# A helical minibinder against a bacterial histidine kinase

An arginine projects from one helix of this bacterial histidine kinase, placing a positive charge beside a long, mostly hydrophobic surface. It offers a binder both a hydrocarbon stem to pack against and a charged tip to pair with.

Target sequence: MDSELAQQQLWQAKLEALAEFAAGAGHEINNPLAVIINRAQRLLEEESDPRRRRELAAIGAQAYRIRDMIGDTMLFGRPPEPVPEACDLAATVSEVAEKLAEVFDATETTVELQMEDCPALYADPLQLKIVISSLLQNAAEATGEQGRVRVTATSVLEGTARFVRLCVIDNGPGLSDIDREHLFDPFYSGRQAGRGLGFGLSKCWRIVDGHRGRIDVSRTPSDETVCTVFWPTVDNGNDDK

Starting minibinder, 64 residues: SRRRFPDRSLEILKALFDIFYELFKYYDESDDDSDDDIEAILNLLEFLPRFVYKTIAEIWNSLR

Predicted starting complex, target first:
Amino acid sequence: MDSELAQQQLWQAKLEALAEFAAGAGHEINNPLAVIINRAQRLLEEESDPRRRRELAAIGAQAYRIRDMIGDTMLFGRPPEPVPEACDLAATVSEVAEKLAEVFDATETTVELQMEDCPALYADPLQLKIVISSLLQNAAEATGEQGRVRVTATSVLEGTARFVRLCVIDNGPGLSDIDREHLFDPFYSGRQAGRGLGFGLSKCWRIVDGHRGRIDVSRTPSDETVCTVFWPTVDNGNDDK
Amino acid sequence: SRRRFPDRSLEILKALFDIFYELFKYYDESDDDSDDDIEAILNLLEFLPRFVYKTIAEIWNSLR
């Protein structure tokens, strides 16, 4: 009991320290980041020299990357309180997959949506999009060239509580037992700094937990990697229905 | 506080961004189109994500 409480207090202190850094960094640099992004985009719209255009695009891209790192650190350390509403999961998945079409085309990744008719999710719409986008990007990065990504959703009951079981399945390499122990540790050394600077699954875990859902990673019998999210529905926990 | 956040990491980040902001402002206001100016901006922007990542990782790993 006391040892378990001490570990939970340490975990919360770590999250708070990350959130405090992200908040401080945001206060110091978010305004100059926004100026740089907007100005680089404006200069890019006027520029015709291909070399200069590539350089201006690179400035914008790096400024966005820094902004996103700070934002992801805040999402992991102190995610905002969700403002849930009824969300259509299939429509949201289709929208996000369409926005990621260039990412999929660049690696010739096939994406197949096999969505059942499910009850609406009880979700913050922006946070739901962040989770779906992160899961799809994680799958695309895992498969590399000519990968296959499949998205499924089914309605399930656990006792009297109804969830949607959302699965993002990829044919990339799986996780070792050690990698699974550190699945949601954003700083586990499975990925190098500067290559894929994100809190990919770690921020998903925090957002899903804030919605009283669950997320895990496993393998199918055919040796595919599956990210599984159980997300509460609007029918779950609503006594006036 | 039990947090072991390096006090200087935010100061360093701000100083680097102040330098970057002034370089970009000078580049934007200049008609000389210097390749050296934009290369300096790009080098600094390549470094900054790595600095932020290492700082965040140090914060996470230093608490015991």
């Amino acid at each position: 009991m006391d040892s378990e409480l001490a570990q939970q207090q340490l975990w919360q202190a770590k999250l708070e320290a990350l959130a405090e850094f992200a908040a401080g960094a945001g206060h110091e640099i978010n305004n100059p980041l926004a100026v740089i992004i907007n100005r680089a985009q404006r200069l890019l719209e006027e520029e015709s020299d291909p070399r200069r255009r590539r350089e201006l695009a690179a400035i914008g891209a790096q400024a966005y990357r820094i902004r996103d790192m700070i934002g992801d650190t805040m999402l992991f350390g102190r995610p905002p309180e969700p403002v849930p509403e009824a969300c259509d999961l299939a429509a949201t998945v289709s929208e996000v997959a369409e926005k990621l079409a260039e990412v999929f085309d660049a690696t010739e990744t096939t994406v197949e949506l096999q969505m059942e008719d499910c009850p609406a999710l009880y979700a913050d719409p922006l946070q739901l999009k962040i989770v779906i986008s992160s899961l799809l990007q994680n799958a695309a990065e895992a498969t590399g060239e000519q990968g296959r990504v499949r998205v499924t959703a089914t309605s399930v009951l656990e006792g009297t509580a109804r969830f949607v079981r959302l699965c993002v399945i990829d044919n990339g390499p799986g996780l070792s037992d050690i990698d699974r122990e550190h699945l949601f540790d954003p700083f586990y050394s499975g990925r190098q700094a500067g290559r894929g600077l994100g809190f990919g699954l770690s921020k998903c875990w925090r957002i899903v937990d804030g919605h009283r859902g669950r997320i895990d990673v496993s393998r199918t019998p055919s040796d595919e990697t599956v990210c599984t999210v159980f997300w509460p529905t609007v029918d779950n926990g609503n006594d006036d229905k | 506080s039990r947090r072991r956040f390096p006090d200087r990491s935010l100061e360093i980040l701000k100083a680097l961004f102040d330098i970057f902001y002034e370089l970009f402002k000078y580049y934007d206001e200049s008609d000389d189109d210097s390749d050296d100016d934009i290369e300096a901006i790009l080098n600094l922007l390549e470094f900054l994500p790595r600095f932020v990542y290492k700082t965040i990782a140090e914060i996470w790993n230093s608490l015991r």

All complexes here are computer models, and the binding outcomes are predictions drawn from them.

The arginine is the target's Arg39, and it pairs with the binder's Asp28. The binder's first helix runs along target Phe21, Ile29 and Ile36, and its second returns past target Ile59 and Ile66 toward Phe187. Each round mutates the best design so far, called the reference.

## The second helix and the loops

Round 1 combines Phe5→Trp and Leu45→Tyr. Phe5, in the binder's opening loop, has no consistent partner, while Leu45 in the second helix rests on target Ile59 and Gln62. The pair is predicted to bind worse and is dropped. Trp5 reaches target Ala17, Glu20 and Phe21, and Tyr45 adds Ala63, but the first helix loses contacts with Phe21, Ile29 and Pro32. The added bulk may displace that helix, although neither mutation can be singled out.

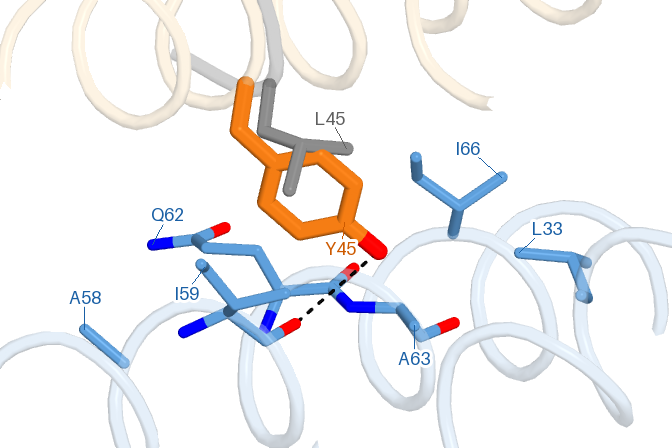
Leu45→Tyr, with the old side chain in gray, the new one in orange, and target residues including Ile59, Gln62 and Ala63 in blue. Throughout, dashed lines are the polar contacts of just the one model drawn; the text follows the consensus of the predictions, so the two can differ.

Round 2 brings Asp33→Pro and Ile56→Leu. Asp33, in the loop between the helices, forms a salt bridge with target Arg52. Ile56, in the second helix, sits among target Phe21, Thr73, Phe187 and Phe199. Predicted affinity increases, and both mutations enter the reference. Leu56 keeps those partners and adds Leu18, whereas Pro33 only grazes Arg52. A better-filled pocket or a stiffer loop could outweigh the lost salt bridge, but the two effects are not separated.

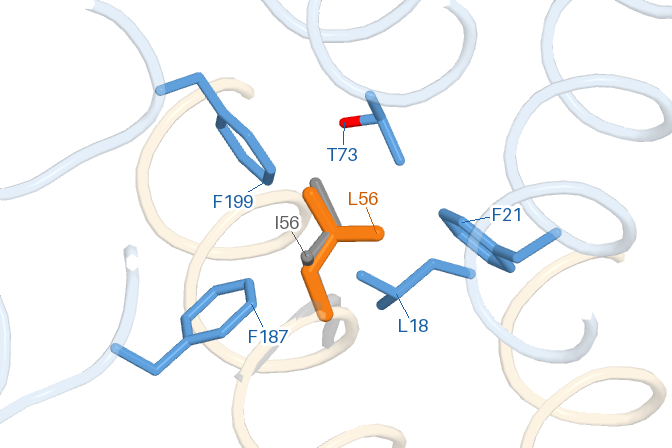
Ile56→Leu among target Leu18, Phe21, Thr73, Phe187 and Phe199.

## The helix ends

Round 3 pairs Tyr27→Phe with Pro49→Ala. Near the end of the first helix, Tyr27 hydrogen-bonds to target Arg52 and lies against it and Leu56. Pro49, in the second helix, touches target Arg65 and Ile66. Predicted binding is about the same, so the reference stays. Phe27 now meets target Arg39, Leu43, Leu56 and Ile59, and Ala49 retains only Ile66. New backbone hydrogen bonds link binder Asp28 and Ser30 to Arg39, perhaps compensating for the contacts given up.

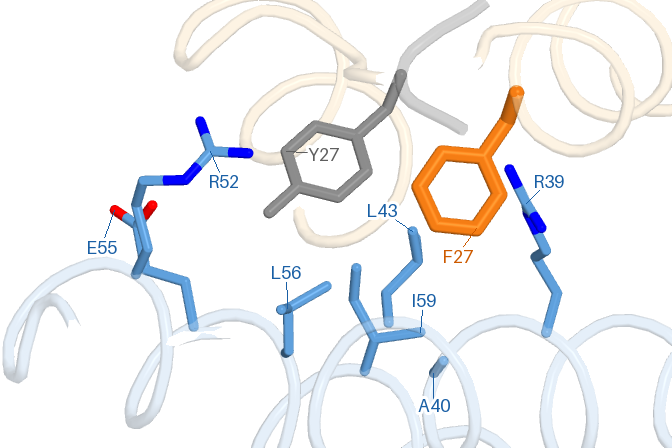
Tyr27→Phe with target Arg39, Leu43, Arg52, Leu56 and Ile59.

Round 4 makes Tyr27→Phe alone, removing the hydroxyl that bonds to target Arg52. The modelled interaction gets weaker, and tyrosine is retained. The new ring lies against target Arg52, Leu56 and Ile59, while binder Phe24 loses target Ala40. The missing hydrogen bond is a plausible cost, this time without the extra bonds to Arg39 seen in round 3.

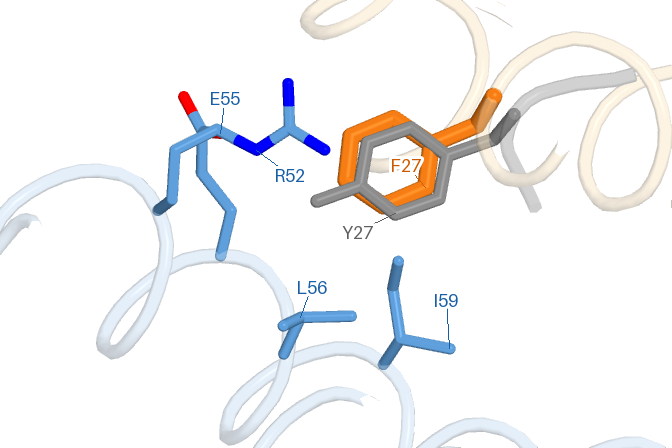
Tyr27→Phe beside target Arg52, Glu55, Leu56 and Ile59.

Round 5 changes the binder's C-terminal region with Ala57→Tyr and Arg64→His. Ala57 contacts target Phe187, and Arg64 hardly reaches target Leu10. The variant is roughly level by the score, and neither mutation is kept. Tyr57 still meets only Phe187, and His64 remains peripheral, which suggests that the new rings find little additional surface to cover.

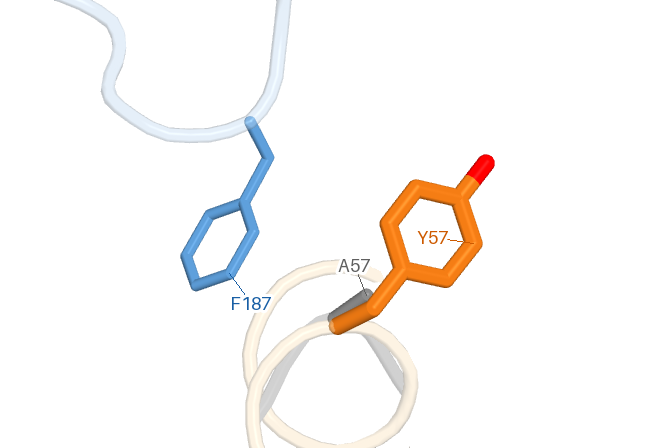
Ala57→Tyr next to target Phe187.

## Around the target's Ile36 and Arg39

In round 6, Phe20→Ile replaces a first-helix ring that leans on target Ile36. The mutation is predicted to strengthen binding and is carried forward. Ile20 itself scarcely meets Ile36, so its own packing does not explain the result. Elsewhere, target Arg52 gains a backbone hydrogen bond with binder Pro33 and a salt bridge with Asp35, and binder Ile38 reaches target Leu56. Tyr27 gives up its packing against Arg52 and Leu56. The smaller side chain may let the binder settle differently around its connecting loop.

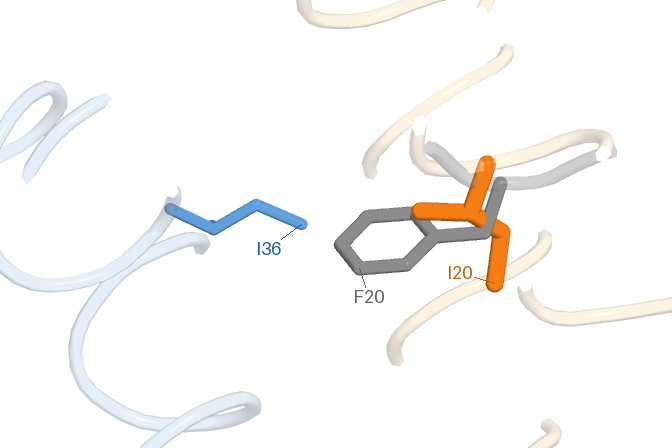
Phe20→Ile opposite target Ile36.

Round 7 tests Asp28→Asn, at the first-helix position that forms the salt bridge with target Arg39. Predicted affinity decreases, leaving the reference as it is. Asn28 makes only glancing contact with Arg39 and Leu43. Asparagine is nearly the size of aspartate but neutral, so loss of the charge is the likeliest cause.

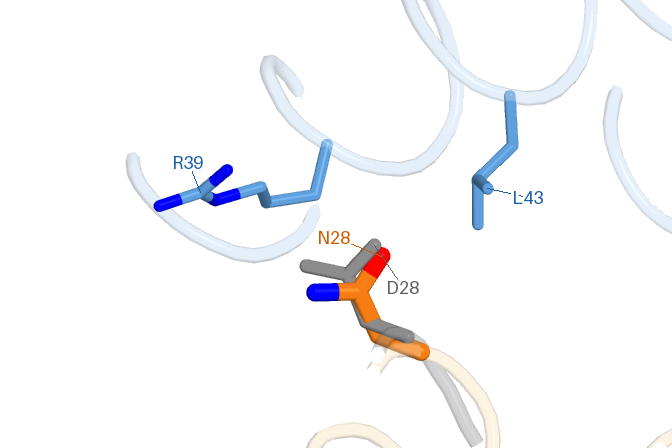
Asp28→Asn near target Arg39 and Leu43.

## The inner face of the second helix

Round 8 shortens a side chain with Leu42→Ala. The leucine spans target Glu55, Ala58 and Ile59. The modelled interaction is about as strong as before, and Leu42 stays. Ala42 touches only Ile59. Nearby, binder Asp36 gains a salt bridge with target Arg51, while binder Asp35 approaches the like charge of target Asp49. These gains and losses may cancel, or the leucine may simply contribute little.

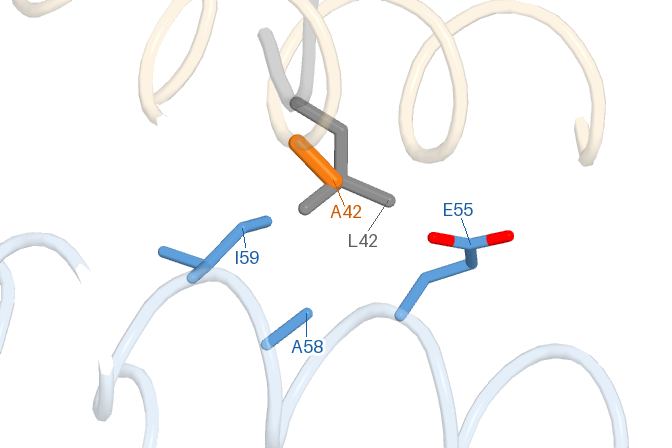
Leu42→Ala facing target Glu55, Ala58 and Ile59.

Round 9 introduces Leu56→Thr, where the reference leucine contacts target Leu18, Phe21, Thr73 and Phe187. Predicted affinity is essentially unchanged, and the mutation is not adopted. Thr56 loses Thr73 but keeps the hydrophobic partners. Its methyl group may preserve enough packing for the pocket to accept a smaller, more polar residue.

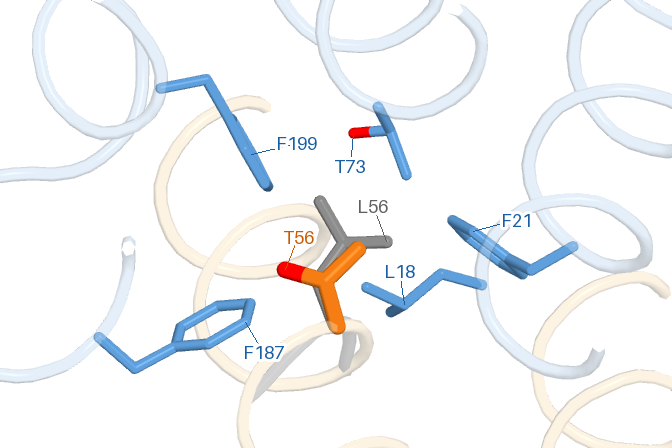
Leu56→Thr surrounded by target Leu18, Phe21, Thr73, Phe187 and Phe199.

Round 10 exchanges isomers with Ile38→Leu, early in the second helix, where isoleucine sits against target Glu55, Leu56 and Ile59. The design is predicted to bind about equally well, so Ile38 remains. Leu38 holds the same partners and adds Arg52, while binder Pro33 loses its backbone hydrogen bond to that arginine. At this size, the position of the branch appears to matter little.

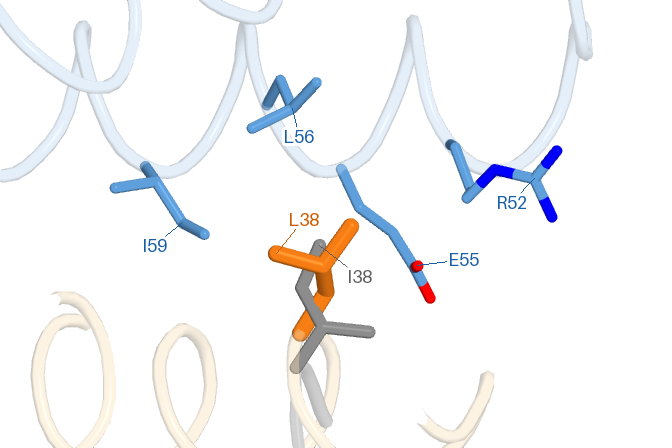
Ile38→Leu against target Arg52, Glu55, Leu56 and Ile59.

## The first helix and its neighbours

Round 11 applies Tyr27→Ala. In the current reference, the tyrosine rests on target Leu43. The variant is inferior by the score and is set aside. Ala27 merely brushes target Arg39, and binder Ile38 loses target Leu56 and Ile59, although contacts form elsewhere. Tyr27 has no hydrogen bond to the target in this reference, so its bulk probably matters too, perhaps by supporting the packing around it.

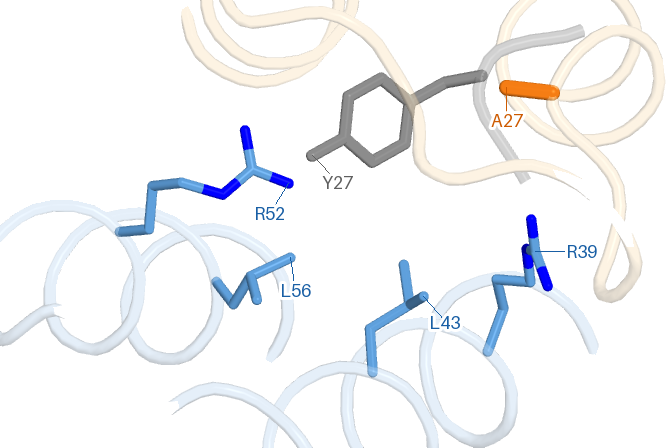
Tyr27→Ala with target Arg39, Leu43, Arg52 and Leu56.

Round 12 makes Phe17→Ile in the middle of the first helix, where the ring covers target Ile29, Pro32, Leu33 and Ile36. The modelled interaction gets stronger, and this design becomes the reference. Ile17 keeps all those partners except Ile36, which binder Ile20 now contacts. Binder Phe24 also gains target Leu56, and Lys25 gains target Arg39. A compact hydrophobic residue may allow the rest of the helix to lie closer.

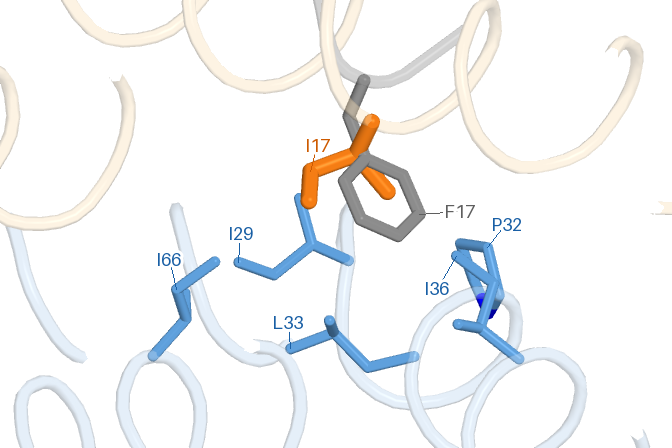
Phe17→Ile among target Ile29, Pro32, Leu33, Ile36 and Ile66.

Round 13 joins Asp28→Gly with Ile38→Val. Asp28 now forms salt bridges with target Arg39 and Arg42 and touches Leu43, while Ile38 contacts target Glu55, Leu56 and Ile59. Together the mutations are predicted to weaken binding, and both are discarded. Gly28 has no salt bridges and almost no contact, and Val38 retains only Glu55. Lost charge pairing, lost packing or glycine's flexibility in a helix could each contribute.

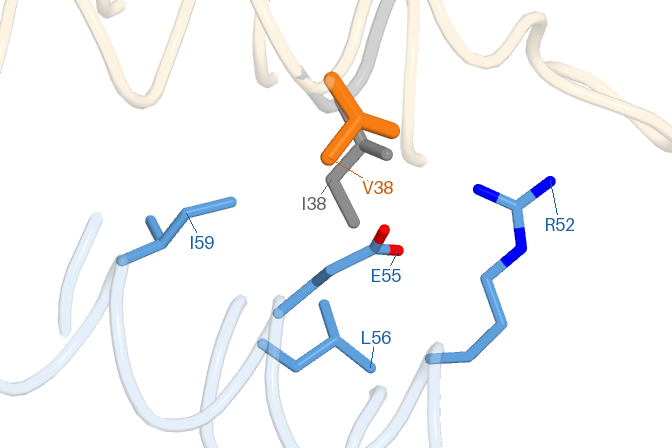
Ile38→Val beside target Arg52, Glu55, Leu56 and Ile59.

Round 14 combines Ile17→Thr and Asp28→Gln. Ile17 lies on target Ile29, Pro32 and Leu33, and Asp28 pairs with target Arg39 and Arg42. This design is predicted to bind worse, so the reference holds. Thr17 loses Leu33, and Gln28 touches Arg39 and Leu43 without a salt bridge. A hydroxyl in a hydrophobic patch and a neutral amide beside the arginines are both plausible costs, though their shares are unknown.

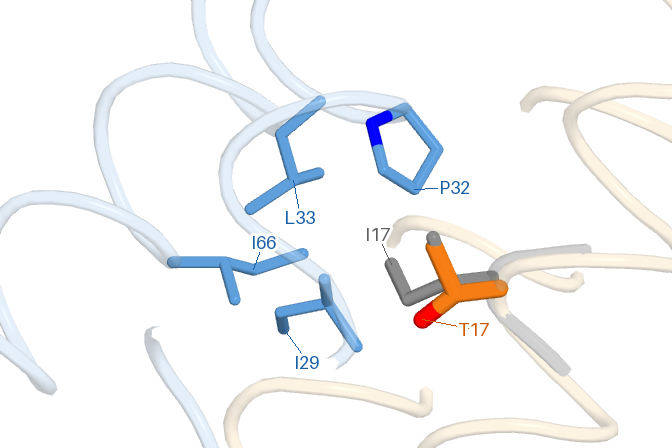
Ile17→Thr near target Ile29, Pro32, Leu33 and Ile66.

Round 15 tries Asp28→Glu, adding a methylene to the acid that bridges target Arg39 and Arg42. Predicted affinity decreases, and aspartate stays. Glu28 still pairs with Arg39 and touches Leu43, but the bridge to Arg42 is gone. Binder Ile20 and Lys25 also lose their contacts with target Ile36 and Arg39. Taken with the neutral replacements, this suggests that the position needs both a negative charge and a short reach.

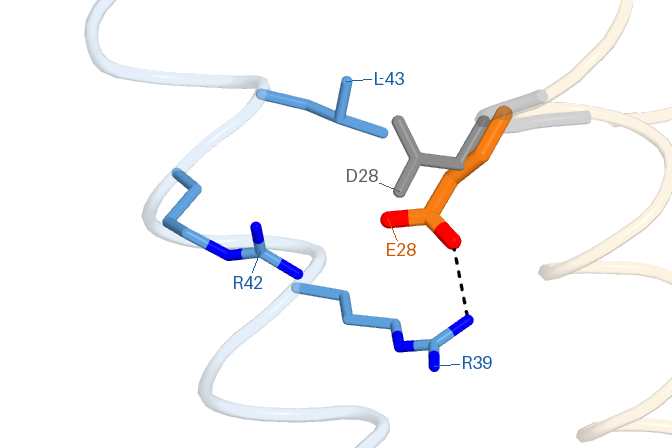
Asp28→Glu with target Arg39, Arg42 and Leu43.

## The whole interface

The best design overall comes from round 12. It carries Phe17→Ile, Phe20→Ile, Asp33→Pro and Ile56→Leu, and is predicted to bind far better than the starting design, with a confidently modelled interface.

Final sequence: SRRRFPDRSLEILKALIDIIYELFKYYDESDDPSDDDIEAILNLLEFLPRFVYKTLAEIWNSLR

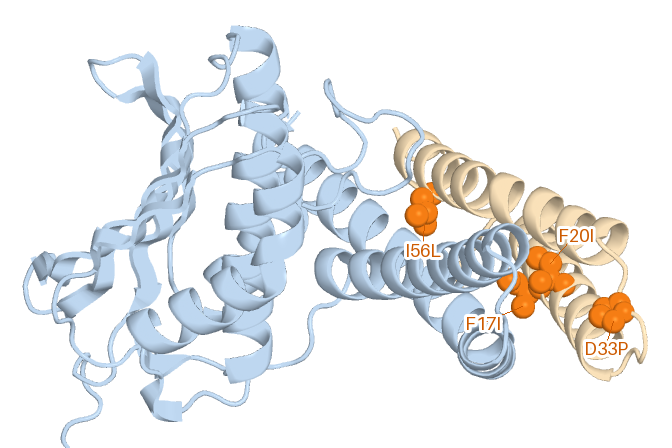
The final complex, with the target in pale blue, the binder in pale orange and the side chains that differ from the start as orange spheres.

The predictions favor a continuous hydrophobic face with well-placed acids at its edge. On the binder's first helix, they prefer isoleucine to phenylalanine at positions 17 and 20, opposite the target's stretch from Ile29 to Ile36. They also favor tyrosine at 27 and, especially, aspartate at 28 for target Arg39 and Arg42. Around the connecting loop, binder Pro33 and Asp35 engage target Arg52.

On the second helix, position 38 suits isoleucine or leucine, both long enough to reach target Leu56 and Ile59. Position 56 accepts leucine or threonine against target Leu18, Phe21 and Phe187, and positions 42 and 57 tolerate the changes tried. Binder Phe24 and Trp60 make broad contacts in the model, but their importance is untested.

The predictions argue against neutralizing or lengthening Asp28, trimming Tyr27 on its own, or enlarging positions 5 and 45 together. On this target, they reward side chains that let both helices fit, even when a bulkier residue would touch more at its own position.